The target is a bacterial protein containing a PadR transcription regulator N-terminal domain.

Target sequence: MKNHRELLKGSTDHLLLSLIEQEPTYGYQLIKEIGKRSGGYFQFKESTLYPALHRLENEGFIEGKWERLPNGQERRYYYLTESGRRVLNEKRNEWLGFSAAVNLVIEPVKVSEGVKF

Starting antibody Fv, with its heavy chain (HC) and light chain (LC) each numbered sequentially: VH: QVQLVQSGAEVKKPGSSVKVSCKASGYTFTNYGISWVRQAPGQGLEWIGGIDTSSGITNYNAKFQGRVTITVDKSTTTAYMELSSLRSEDTAVYFCARGVGRKSFEYMGVWGQGTTVTVSS VL: DIQMTQSPSSLSASVGDRVTITCKASQSVADDLAWYQQKPGKAPKFLIYVASTLHSGVPDRFSGSGSGTDFTLTISSLQPEDFATYFCQQSELLPLTFGQGTKLEIK

Every structure and binding change here comes from a model's prediction of each variant's interface, and none has been measured.

## Mutant 1: LC Asp32 and Leu93

We begin with threonine in place of LC Asp32, which rests against the target's Tyr50, and asparagine in place of LC Leu93, which lies along its Gln73 and Arg75. The pair is predicted to be harmful, so the starting design remains the current lead. The model cannot place this mutant reliably. Lost packing at either site could be responsible, but the two effects cannot be separated.

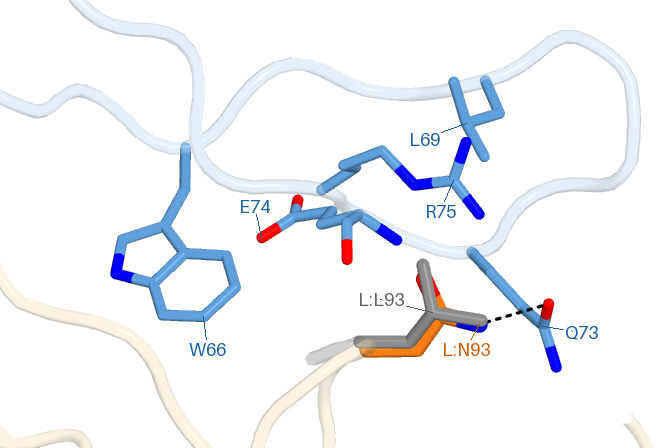
Asparagine (orange) in place of LC Leu93 (gray), with target residues including Gln73, Glu74 and Arg75 in blue. These views use one predicted model apiece and draw its polar contacts as dashes; the description keeps to bonds found in a majority of the models.

## Mutant 2: LC Ser91

Next is arginine in place of LC Ser91, which only grazes the target's Trp66. The predicted effect is negative, and serine stays. No dependable binding arrangement emerges, perhaps because a long, charged side chain is hard to fit beside a tryptophan already surrounded by antibody residues.

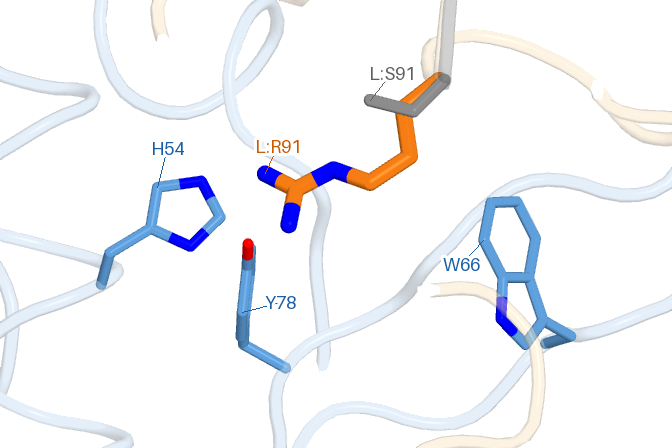
Arginine in place of LC Ser91, overlaid on the lead's pose near target His54, Trp66 and Tyr78.

## Mutant 3: HC Asn59 and Ser104

This mutant has alanine in place of HC Asn59 and leucine in place of HC Ser104. The asparagine leans on target Trp66 and hydrogen-bonds to target Glu74, while the serine brushes target Glu57 and Arg76. It is a poorer predicted binder than the current lead and is dropped. Its position on the target is uncertain. Alanine cannot supply the side-chain hydrogen bond, though the bulkier leucine may also contribute.

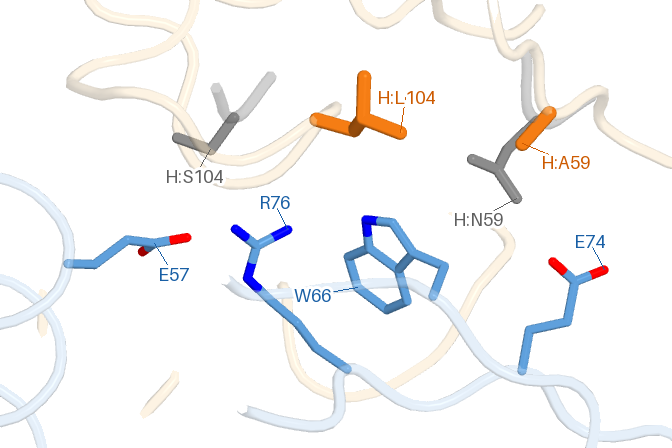
Alanine in place of HC Asn59 and leucine in place of HC Ser104, overlaid on the lead's pose near target Glu57, Trp66, Glu74 and Arg76.

## Mutant 4: HC Asn59

Isoleucine in place of HC Asn59 alters only the residue that bridges target Trp66 and Glu74. The change is predicted to be harmful, so asparagine is kept. Again the model settles on no clear complex. Isoleucine could offer packing but no hydrogen bond, which suggests that the amide matters here.

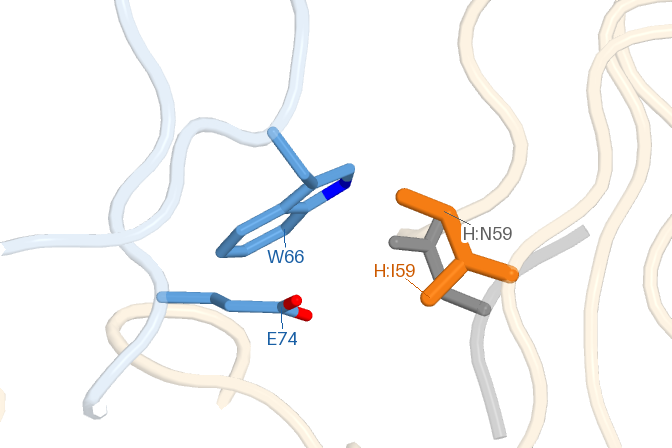
Isoleucine in place of HC Asn59, with target Trp66 and Glu74.

## Mutant 5: HC Phe105

Here we have histidine in place of HC Phe105, a CDR-H3 ring that sits against target Trp66. The predicted effect is negative, and the current lead stands. The new contacts cannot be read with confidence, but a smaller, more polar ring is plausibly a worse partner for the broad indole surface.

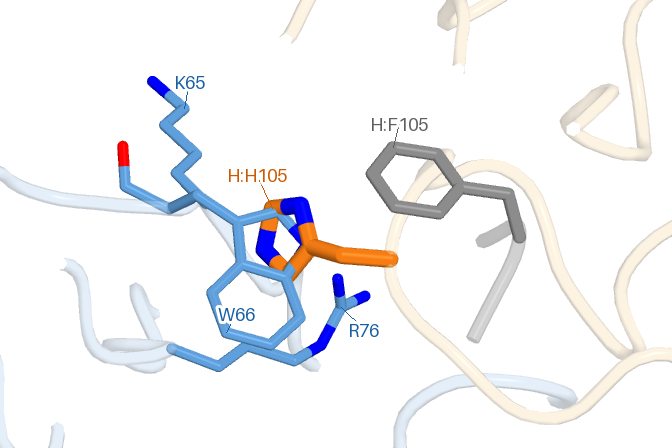
Histidine in place of HC Phe105, superposed on the lead's pose with target Lys65, Trp66 and Arg76.

## Mutant 6: HC Glu106

The change is arginine in place of HC Glu106. On the target, this glutamate contacts Trp66 and forms a salt bridge with Arg76, while lying close to the similarly charged Glu57. The mutant is a poorer predicted binder and is set aside. It has no trustworthy docked structure. Reversing the charge might suit target Glu57, but probably replaces the salt bridge with repulsion between two arginines.

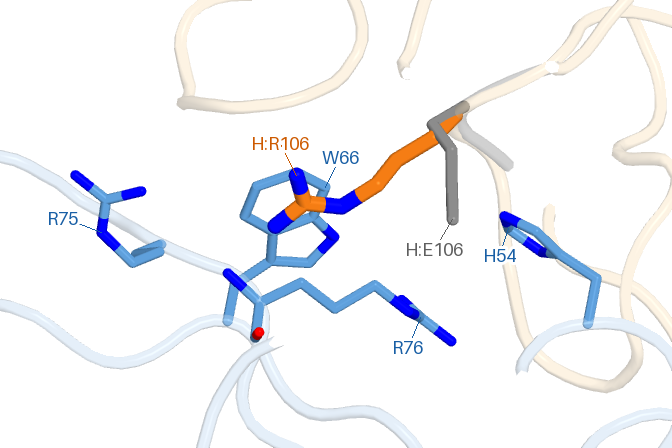
Arginine in place of HC Glu106, superposed on the lead's pose with target His54, Trp66, Arg75 and Arg76.

## Mutant 7: HC Gly101

Now consider aspartate in place of HC Gly101, which makes only glancing contact with target Asn58. This is predicted to be harmful, leaving the starting design as the current lead. With the complex poorly defined, the cause is a guess: the loop may need glycine's small size or backbone freedom.

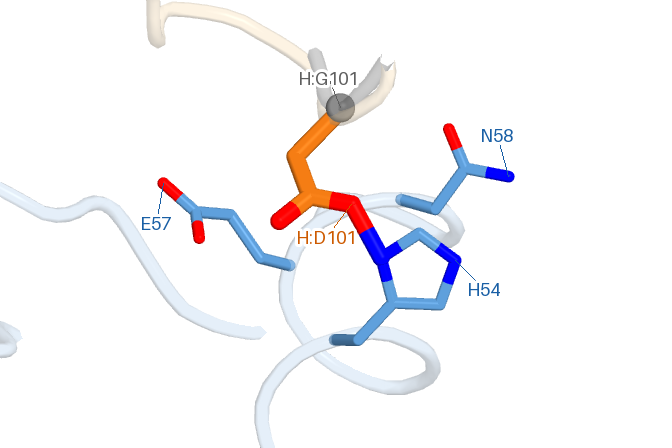
Aspartate in place of HC Gly101, near target His54, Glu57 and Asn58.

## Mutant 8: LC Asp31

In CDR-L1 comes alanine in place of LC Asp31. The aspartate hydrogen-bonds to the backbone of target Ser47 and touches target Tyr50 and Glu46, bringing two acidic groups close together. The predicted effect is strongly positive, and this mutant becomes the current lead.

Alanine gives up the hydrogen bond but still packs against target Glu46 and Tyr50. Elsewhere, LC Val50 gains contact with target His54, and HC Arg102 loses its packing and backbone hydrogen bond with target Asn58. Relief of charge repulsion is the likeliest explanation, and it appears to outweigh the lost bonds.

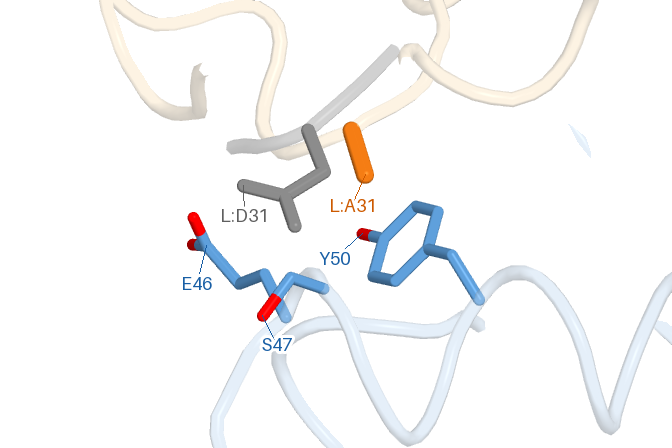
Alanine in place of LC Asp31, with target Glu46, Ser47 and Tyr50.

## Mutant 9: HC Gly101

This mutant carries serine in place of HC Gly101, which in the current lead skims target Glu57 and Asn58. It is a poorer predicted binder, so glycine stays. Serine actually adds a hydrogen bond to target His54, so the contacts do not explain the loss. Together with the aspartate result, it suggests that the loop accommodates a side chain here poorly.

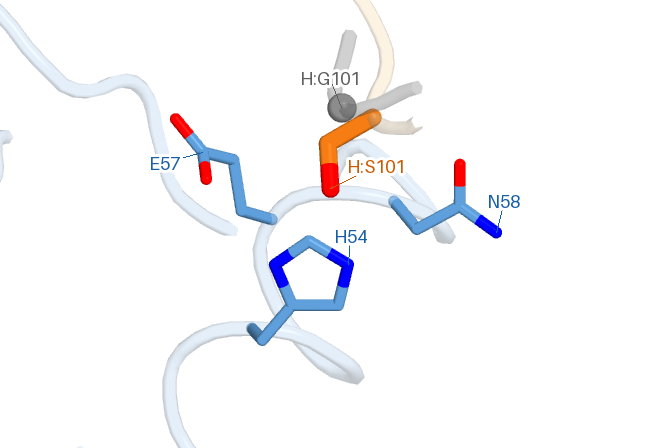
Serine in place of HC Gly101, near target His54, Glu57 and Asn58.

## Mutant 10: HC Glu106

Next comes tyrosine in place of HC Glu106, the salt-bridge partner of target Arg76 and a neighbor of target Trp66 and Glu57. The change is predicted to be very harmful and is not kept. The antibody docks differently, with the tyrosine against target Glu67 and hydrogen-bonded to the backbone of target Arg68. Presumably the large ring cannot fit the original site.

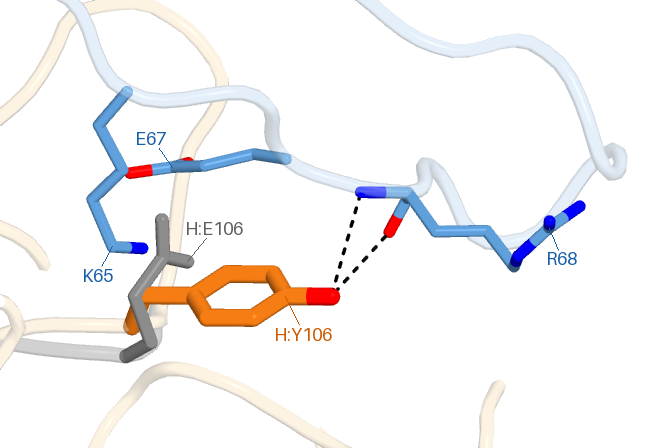
Tyrosine in place of HC Glu106, with the previous binder overlaid on the new pose near target Lys65, Glu67 and Arg68.

## Mutant 11: HC Glu106 and LC Ala30

Two changes come together: glutamine in place of HC Glu106, still paired with target Arg76 beside Trp66 and Glu57, and tyrosine in place of LC Ala30, which touches target Glu46 and Tyr50. The combination is predicted to be helpful, and both enter the current lead.

Glutamine packs against target Arg76 and hydrogen-bonds to it, though its Trp66 contact lapses. The tyrosine retains alanine's contacts and also reaches target Tyr28, while HC Arg102 returns to target Asn58. A neutral amide may avoid repulsion from target Glu57 while holding the arginine, and the ring may bury more surface. Neither change is tested alone, so neither can take the credit.

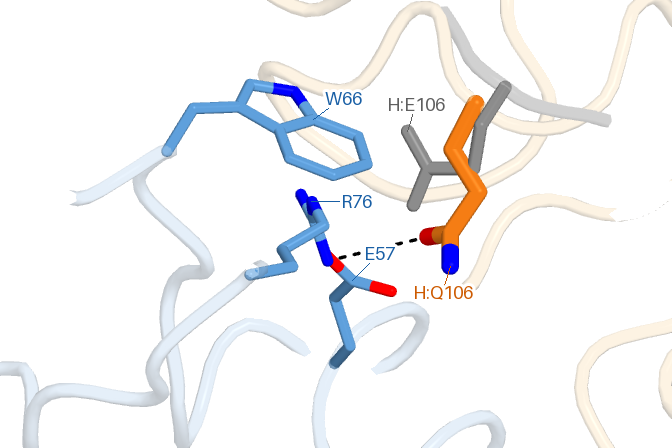
Glutamine in place of HC Glu106, with target Glu57, Trp66 and Arg76.

## Mutant 12: LC Tyr49

In the framework, we have glutamine in place of LC Tyr49, which rests on target His54. The change is predicted to be harmless but no real help, so tyrosine remains. Glutamine finds no consistent target partner, while LC Asp32 picks up a hydrogen bond to target His54. The gain may offset the loss.

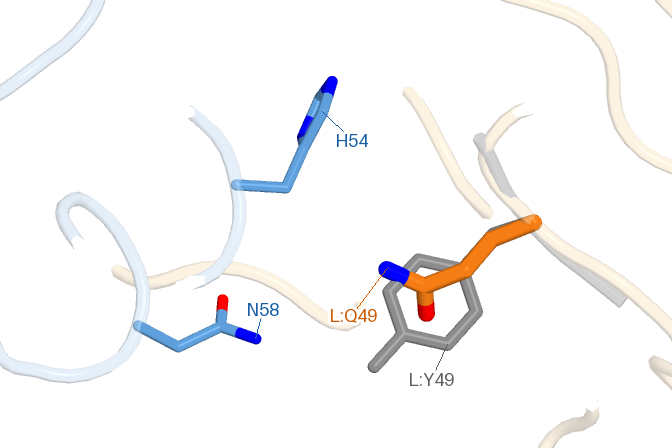
Glutamine in place of LC Tyr49, near target His54 and Asn58.

## Mutant 13: LC Asp32

Glutamate in place of LC Asp32 lengthens a side chain that lies against target Tyr50. The mutant is a better predicted binder and takes over as the current lead. Glutamate keeps that contact and also packs against target His54, forming a hydrogen bond to it, while HC Gln106 gains contact with target Trp66. The extra methylene probably brings the same charge within comfortable reach of the histidine.

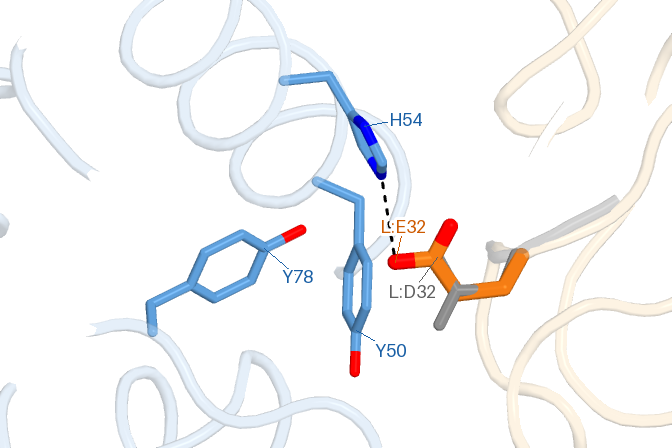
Glutamate in place of LC Asp32, with target Tyr50, His54 and Tyr78.

## Mutant 14: LC Glu92 and Leu93

CDR-L3 receives valine in place of LC Glu92, which forms a salt bridge with target Arg75, and tyrosine in place of LC Leu93, which contacts target Gln73 and Arg75. The predicted effect is negative, and neither is retained. Valine makes only marginal contacts, whereas tyrosine preserves leucine's packing and hydrogen-bonds to target Arg75. The missing salt bridge is a reasonable suspect, although the pair does not isolate it.

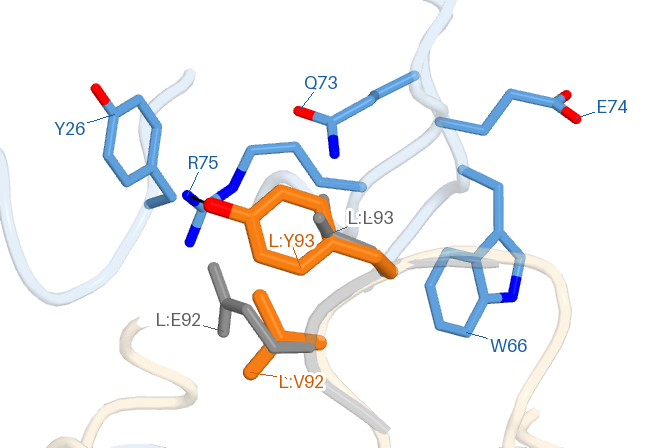
Valine in place of LC Glu92 and tyrosine in place of LC Leu93, near target Trp66, Gln73, Glu74 and Arg75.

## Mutant 15: HC Val100

Here the change is asparagine in place of HC Val100, which scarcely reaches target Asn58. The predicted effect is about neutral, and the current lead is unchanged. Asparagine makes the same faint contact, so this side chain probably contributes little to the interface.

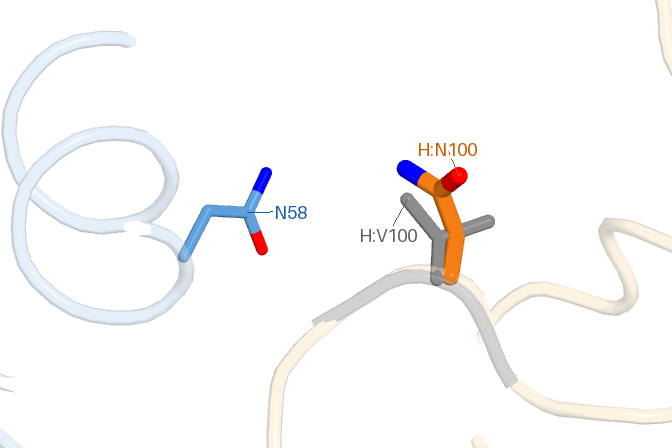
Asparagine in place of HC Val100, beside target Asn58.

## What the predictions favor

Mutant 13 is the best overall and a far better predicted binder than the start. It carries HC Gln106 together with LC Tyr30, Ala31 and Glu32.

Final sequence: VH: QVQLVQSGAEVKKPGSSVKVSCKASGYTFTNYGISWVRQAPGQGLEWIGGIDTSSGITNYNAKFQGRVTITVDKSTTTAYMELSSLRSEDTAVYFCARGVGRKSFQYMGVWGQGTTVTVSS VL: DIQMTQSPSSLSASVGDRVTITCKASQSVYAELAWYQQKPGKAPKFLIYVASTLHSGVPDRFSGSGSGTDFTLTISSLQPEDFATYFCQQSELLPLTFGQGTKLEIK

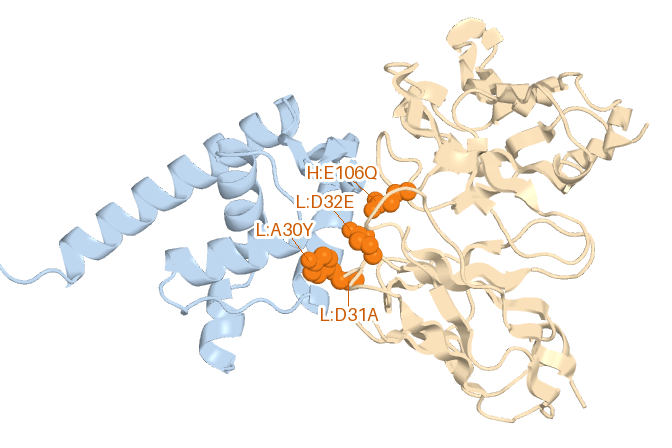
The whole final complex, with the target pale blue, the binder pale orange and the side chains that differ from the start as orange spheres.

The modelled interface centers on target Trp66, enclosed by HC Asn59, Phe105 and Gln106 and by LC Leu94 and Leu96. The predictions favor a nonpolar ring at HC 105 and an amide at HC 59 that can bond to target Glu74. The best design meets target Arg76 with glutamine at HC 106 and target Arg75 with an acid at LC 92, though support for both comes from paired changes.

Along the target's Glu46, Tyr50 and His54, the predictions favor a small, uncharged residue at LC 31 and an acid with glutamate's reach at LC 32, and an aromatic ring at LC 30 may help. HC 100 and LC 49 tolerate the changes tried. The predictions argue against an acid beside target Glu46, arginine at LC 91, arginine or tyrosine at HC 106, and replacing HC Gly101, even when doing so adds a hydrogen bond.